# Fitting a helical minibinder to RuvA

How do you grip a surface where greasy side chains lie among lysines and glutamates? Covering nonpolar groups is favorable, but a charge stripped of water needs a partner. That is the problem posed by our target, the Holliday junction branch migration complex subunit RuvA from Borreliella burgdorferi.

Here is the target: MINKIHGKVIEKKESSLVLMTTVFEFELLVSAFCLANFNLSDKVELFTYLYTRENELKLFGFLNSDEREIFKELIGVSGVGPRAALRVLSNIRYNEFKEAIDKEDIELVSKIKGIGKKMAGKMFLHLQGKLLINSELESTGLFRFKELEESIVSMGFDRKIVNSKIREAFNLAEFANLKDSEKEQFLFKEVLKRISN

And here is our starting minibinder, 82 residues long: GSGNLSPEERAAIEAELEAIMEELFAMMQERKGLRRQLRAVVARGMDSEDDEAEADELFQMLAAIRAKMRRLFRRFERLMNQ

This is the structural model for those sequences.
Amino acid sequence: MINKIHGKVIEKKESSLVLMTTVFEFELLVSAFCLANFNLSDKVELFTYLYTRENELKLFGFLNSDEREIFKELIGVSGVGPRAALRVLSNIRYNEFKEAIDKEDIELVSKIKGIGKKMAGKMFLHLQGKLLINSELESTGLFRFKELEESIVSMGFDRKIVNSKIREAFNLAEFANLKDSEKEQFLFKEVLKRISN
Amino acid sequence: GSGNLSPEERAAIEAELEAIMEELFAMMQERKGLRRQLRAVVARGMDSEDDEAEADELFQMLAAIRAKMRRLFRRFERLMNQ
């Protein structure tokens, strides 16, 4: 519904910014990093998410759309509410959190106050691959190779590069002629060769 | 390694590269199995102390296999770029 808000910071609270637009003041709940990024009277542009669950109506603000998407995925995890999700984004920068998910670094996330190993494990299992995979592999016949992608990414490779190499290998005539039982191993080996260059 | 390897030396390197890829693929299958077990623990409702301990062990095993895969891939990469 509301995608972004452009306004001037007229108040900073403990966990929120108040933005003045033309005629309305909006209070946006934000991460500690976002809060620290702005001063009073700054003109800012924040991505928003309107949370409308049960008896709560709250507006969240983010520095970029990728951070907002992580927040939305986090609140989709059983037992993870908006407060816990915002706490994660207030203790780990957006890019570092994505890297932790890809590298399966449970310790980094489980050290956050109020986030134990159990909750961190749920976050990782739900989020791993999901933050990128829906835009690329689901739209093709490649979703069956999700674990192949995750395994290579977990070795420290960029997900977009890995996905590109999977697509290159998938389009080989040699691949198309394989028995279905041979396809995953062929693809894995081919990606390893291409990614090592 | 240089570009002046004998046919026998090239064949040995190619055989080692193939063996490494097969080992990495086997490790990927092991990782897949461990992840399936971890999903099952989470699905049982991670509110149990025994479930937490089981999940911790599975995460440690996943970290160990990832480290092994990275080391073996570095070997593969060096051989590929000789």
């Amino acid at each position: 519904m509301i995608n972004k808000i452009h306004g001037k910071v007229i108040e900073k609270k403990e966990s929120s910014l108040v933005l003045m637009t033309t005629v309305f003041e909006f209070e946006l709940l934000v991460s500690a990093f976002c809060l620290a990024n702005f001063n009073l009277s700054d003109k800012v542009e924040l991505f928003t998410y309107l949370y409308t669950r049960e008896n709560e109506l709250k507006l969240f603000g983010f520095l970029n759309s990728d951070e907002r998407e992580i927040f939305k995925e986090l609140i989709g995890v059983s037992g993870v509410g908006p407060r816990a999700a915002l706490r994660v984004l207030s203790n780990i920068r957006y890019n570092e959190f994505k890297e932790a998910i890809d590298k399966e670094d449970i310790e980094l996330v489980s050290k956050i106050k109020g986030i134990g190993k159990k909750m961190a494990g749920k976050m990782f299992l739900h989020l791993q691959g999901k933050l990128l995979i829906n835009s690329e592999l689901e739209s093709t016949g490649l979703f069956r190779f999700k674990e192949l992608e995750e395994s290579i990414v977990s070795m420290g490779f960029d997900r977009k590069i890995v996905n590109s190499k999977i697509r290159e290998a998938f389009n080989l005539a040699e691949f198309a002629n394989l028995k279905d039982s041979e396809k995953e191993q062929f693809l894995f080996k081919e990606v390893l060769k291409r990614i090592s260059n | 390694g240089s570009g002046n390897l004998s046919p026998e030396e090239r064949a040995a390197i190619e055989a080692e590269l193939e063996a490494i890829m097969e080992e990495l693929f086997a490790m990927m299958q092991e990782r897949k199995g461990l992840r399936r077990q971890l999903r099952a623990v989470v699905a049982r409702g991670m509110d149990s102390e025994d479930d937490e301990a089981e999940a911790d062990e599975l995460f440690q095993m996943l970290a160990a296999i990832r480290a092994k895969m990275r080391r073996l891939f570095r070997r593969f990469e060096r051989l590929m770029n000789q």

Nothing is measured in a lab: every structure is computed, and every effect is judged from a predicted interface.

The binder meets RuvA with two helices and the loop between them. We compare each mutant with the parent sequence, meaning the best design up to that point.

## Met28 to Ile

Here Met28 to Ile lowers predicted binding. From the binder's first helix, methionine reaches the target's Leu148, Ser151, Glu184 and Phe188. Isoleucine keeps only Ser151 and Phe188, which suggests that a shorter, branched side chain cannot span this patch. We keep methionine.

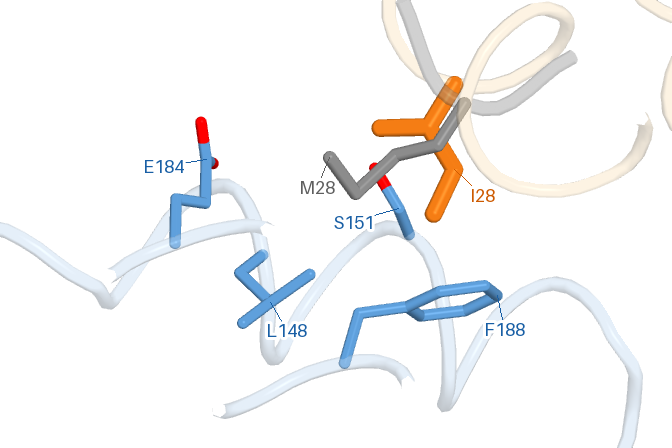
Met28 to Ile, with the old side chain gray, the new one orange, and target Leu148, Ser151, Glu184 and Phe188 blue. The close-ups each come from a single predicted structure, whose polar contacts are dashed; the description keeps to bonds found in a majority of the models.

## Phe25 to Arg

Carrying Phe25 to Arg, the binder is predicted to be far weaker than the parent sequence. This first-helix ring lies against the target's Glu184, Gln185 and Phe188. With arginine, the binder cannot be placed reliably, so we can only infer that a flexible, charged chain is a poor replacement for that flat face.

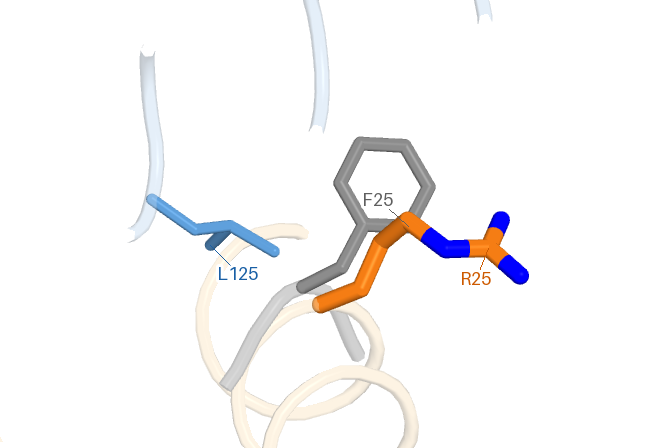
Phe25 to Arg, with the parent binder laid onto the mutant's pose and target Leu125 drawn.

## Leu24 to Met

One would expect the Leu24 to Met mutant to bind more tightly than the parent sequence. Leucine, on the first helix, touches the target's Phe188 and Leu192. Methionine keeps both and adds target Met155, while binder Met69 now meets Phe188. The longer chain seems to fill this nonpolar patch better, and we carry it forward.

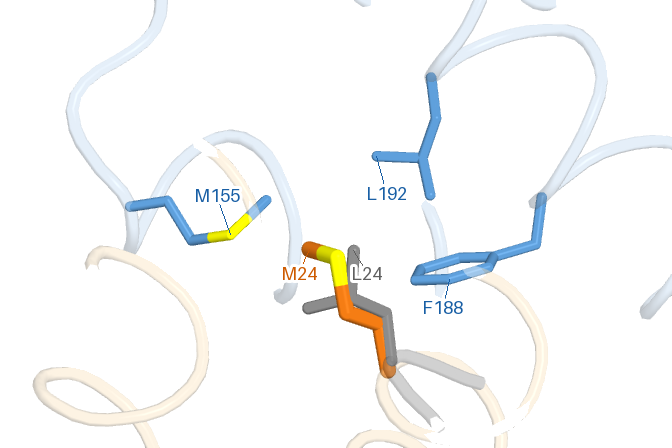
Leu24 to Met, with target Met155, Phe188 and Leu192.

## Met69 to Glu

Here Met69 to Glu sharply lowers computed binding. From the second helix, methionine rests on the target's Met155 and Phe188, whereas glutamate only grazes Ser151 and Met155. The likely cost is lost packing, together with a charge in greasy surroundings. Methionine stays.

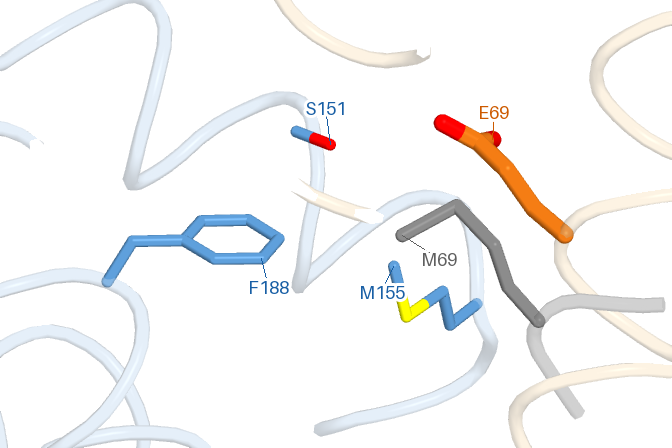
Met69 to Glu, with target Ser151, Met155 and Phe188.

## Phe25 to Asn

With Phe25 to Asn, the prediction is a much weaker binder than the parent sequence. Again there is no trustworthy arrangement from which to read new contacts. A small neutral amide fares like arginine, so the common cause is probably losing the ring against target Phe188 and its neighbors. We retain phenylalanine.

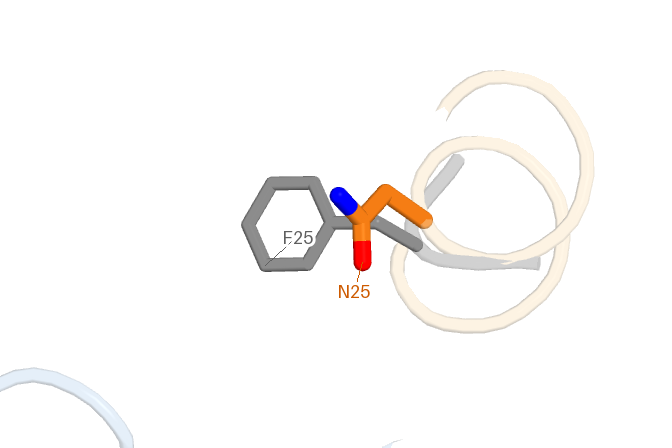
Phe25 to Asn, with the parent binder laid onto the mutant's pose.

## Phe73 to Trp

We would expect the Phe73 to Trp mutant to bind more weakly than the parent sequence. At this second-helix position, either ring touches the target's Phe157, Leu192, Ile195 and Ser196, so local contacts don't explain the result. Farther off, binder Arg31 and Arg35 lose salt bridges to target Glu147 and Glu104, respectively. Perhaps the bulkier ring shifts the binder. We leave it behind.

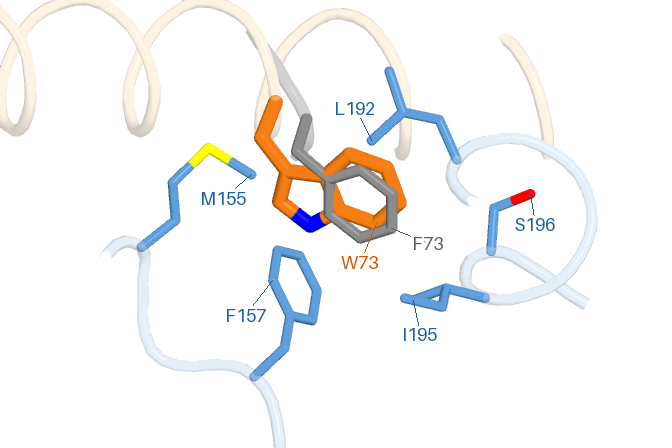
Phe73 to Trp, with target Phe157, Leu192, Ile195 and Ser196.

## Met28 to His

Here Met28 to His keeps predicted binding about steady. Histidine lies against the target's Glu147, Leu148, Ser151 and Phe188, and hydrogen bonds to Ser151 and Glu184. Unlike isoleucine, it still engages all of methionine's partners, so reach may matter more here than being nonpolar. With no clear gain, we stay with methionine.

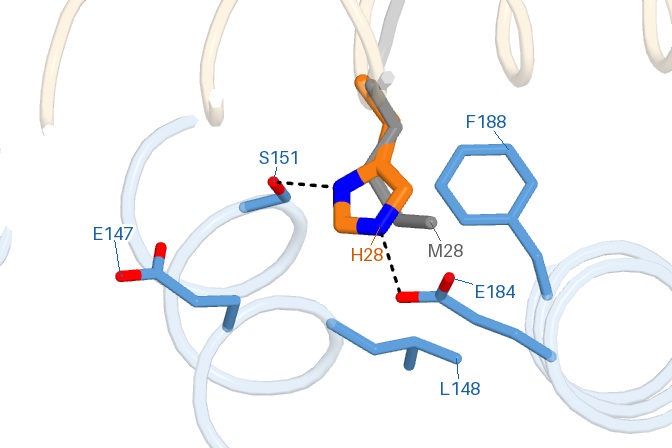
Met28 to His, with target Glu147, Leu148, Ser151, Glu184 and Phe188.

## Glu77 to Lys

Carrying Glu77 to Lys, the binder is predicted to be stronger than the parent sequence. Near the end of the second helix, glutamate hardly reaches target Ser196, while lysine settles against it. That packing may help, though it is a thin explanation by itself. Lysine joins the parent sequence.

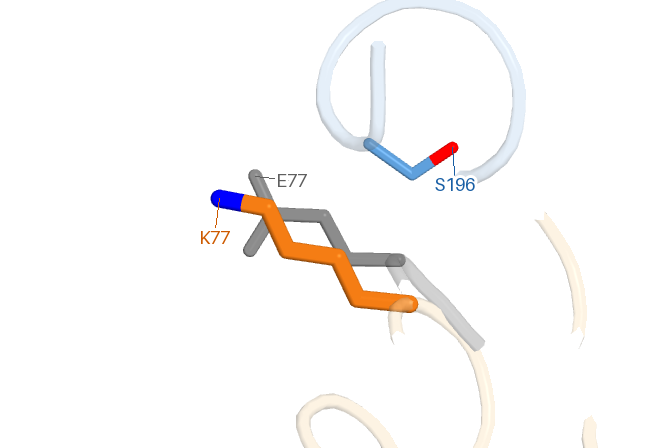
Glu77 to Lys, with target Ser196.

## Arg31 to His

One would expect the Arg31 to His mutant to hold the target more weakly than the parent sequence does. This first-helix arginine forms salt bridges with the target's Glu104 and Glu147 and a hydrogen bond with Ser151. Histidine offers just a hydrogen bond to Glu104. Shorter and mostly uncharged, it seems less suited to this acidic patch, so arginine remains.

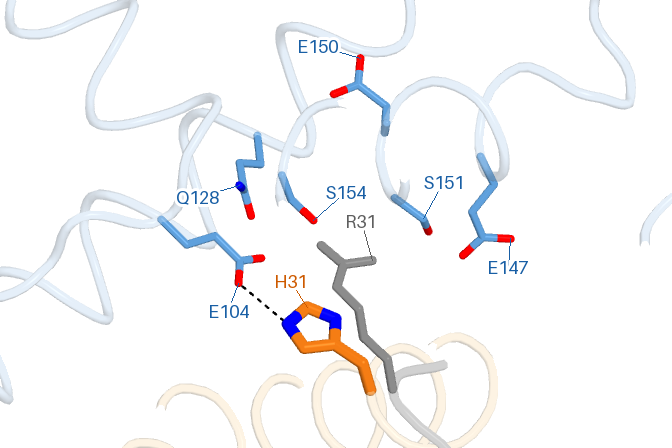
Arg31 to His, with target Glu104, Glu147, Glu150 and Ser151.

## Gly45 to Pro, Met46 to Gly and Arg70 to Ile

Here Gly45 to Pro, Met46 to Gly and Arg70 to Ile together raise modelled binding. In the binder's loop, position 45 goes from brushing target Lys122 to brushing Lys118. Gly46 gives up methionine's packing against Lys118 but keeps the backbone hydrogen bond, and binder Arg44 gains such a bond too. On the second helix, Ile70 still touches target Met155, without arginine's hydrogen bonds to the backbone of Ser154 and Met155.

Rigid proline beside flexible glycine may reshape the turn, and isoleucine may suit its nonpolar neighbor, but we cannot divide the credit. All three go forward.

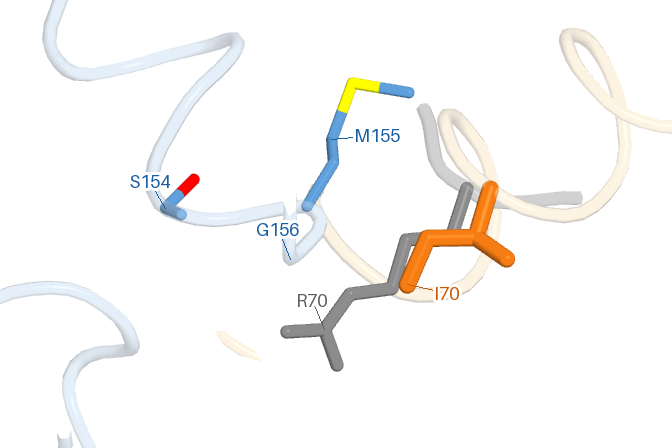
Arg70 to Ile, with target Ser154, Met155 and Gly156.

## Ile13 to Val, Val42 to Thr and Lys77 to Asp

Carrying Ile13 to Val, Val42 to Thr and Lys77 to Asp, the binder is predicted to be little different from the parent sequence. On the first helix, position 13 has no lasting target contact either way, and Thr42 keeps the target's Gly121 and Lys122 but loses Lys118. Asp77 replaces packing against target Ser196 with a hydrogen bond, hinting that positive charge is not essential there. Opposing effects could cancel, and we adopt none of these substitutions.

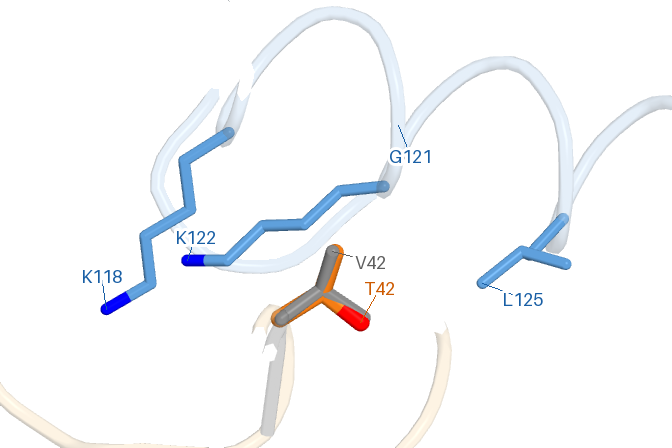
Val42 to Thr, with target Lys118, Gly121, Lys122 and Leu125.

## Arg66 to His

We would expect weaker binding from the Arg66 to His mutant than from the parent sequence. Arginine extends from the second helix to pair with target Glu104. Histidine instead touches the target's Met155 and hydrogen bonds to the backbone of Ser154, which apparently does not repay the lost salt bridge. We keep arginine.

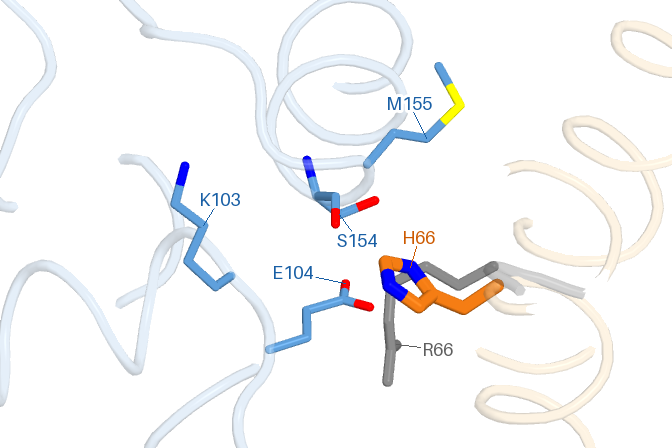
Arg66 to His, with target Lys103, Glu104, Ser154 and Met155.

## Glu52 to Asp

Here Glu52 to Asp leaves computed binding roughly unchanged. Early in the second helix, glutamate touches target Gly116 and hydrogen bonds to the backbone of Lys117 and Lys118. The shorter aspartate retains only the bond to Lys118, which may be enough. The parent sequence stands.

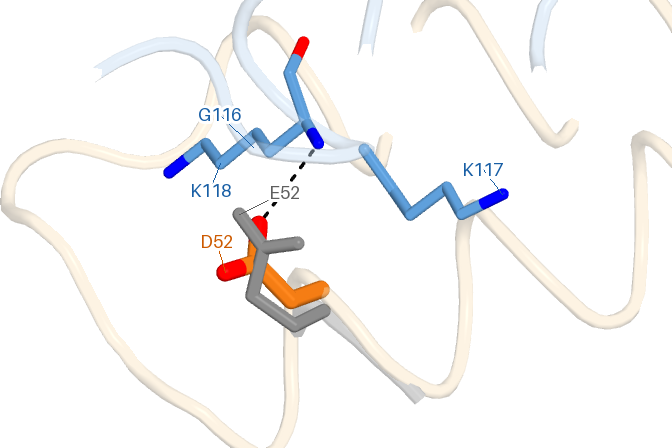
Glu52 to Asp, with target Gly116, Lys117 and Lys118.

## Val42 to Asp

With Val42 to Asp, the binder is predicted to be weaker than the parent sequence. Valine nestles against the target's Lys118, Gly121 and Lys122. Aspartate touches only Lys122, without forming a salt bridge. Remember that much of a lysine is hydrocarbon. This spot seems to reward packing over charge, consistent with valine-shaped threonine being tolerated in the earlier combination. Valine stays.

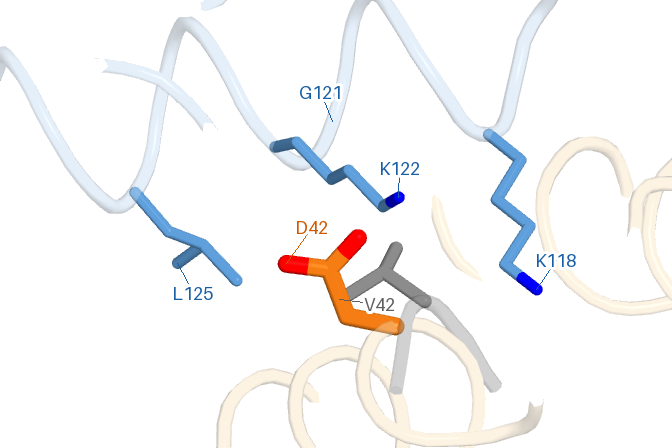
Val42 to Asp, with target Lys118, Gly121, Lys122 and Leu125.

## Met28 to Phe, Arg31 to His and Lys77 to Asp

One would expect the mutant combining Met28 to Phe, Arg31 to His and Lys77 to Asp to bind more weakly than the parent sequence. Phe28 keeps methionine's partners and adds target Glu147, while Asp77 again hydrogen bonds to target Ser196. His31 trades the salt bridge with target Glu104 for a hydrogen bond. Histidine is a plausible culprit, being unfavorable alone, but this mutant cannot separate the effects. None is kept.

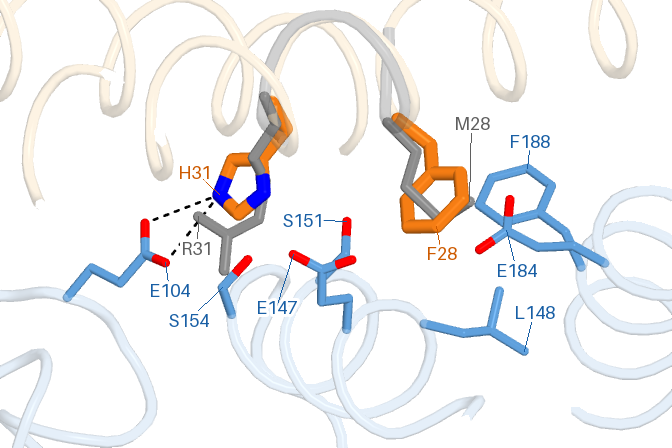
Met28 to Phe and Arg31 to His, with target Glu104, Glu147, Leu148, Ser151, Glu184 and Phe188.

## What RuvA asks of a binder

The best design carries Leu24 to Met, Gly45 to Pro, Met46 to Gly, Arg70 to Ile and Glu77 to Lys. Its interface is confidently modelled, and its predicted binding is far better than that of the start.

Here is its sequence: GSGNLSPEERAAIEAELEAIMEEMFAMMQERKGLRRQLRAVVARPGDSEDDEAEADELFQMLAAIRAKMIRLFRRFKRLMNQ

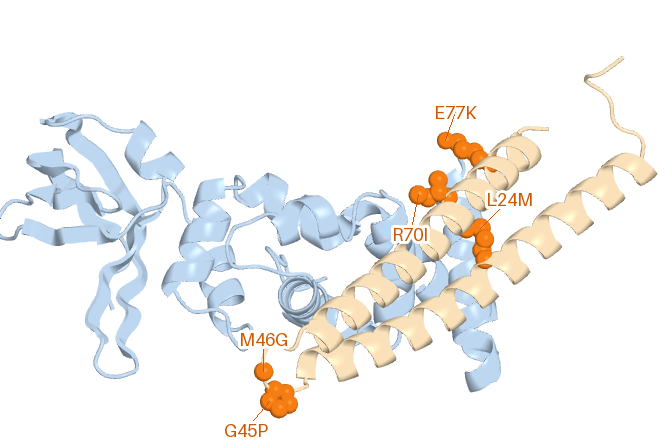
The whole final complex, with the target pale blue, the binder pale orange, and side chains that differ from the start as orange spheres.

The predictions favor a nonpolar core over the target's Met155, Phe188 and Leu192. The binder supplies it with phenylalanine at 25 and 73 and methionine at 24 and 69, alongside a residue at 28 with the reach of methionine or histidine. Beside that core, they favor long, positive side chains, with binder Arg31 and Arg66 pairing with target Glu104.

At the edges, the preferred design has Val42 and the Pro45–Gly46 loop near target Lys118, Ile70 against target Met155, and Lys77 against target Ser196, though the loop and Ile70 are supported only as a set.

The predictions argue against polar replacements for binder Phe25, acids at 42 or 69, isoleucine at 28, tryptophan at 73, and histidine at 31 or 66. In short, they favor covering the greasy patch with side chains that fit, and placing charges where they can reach a partner.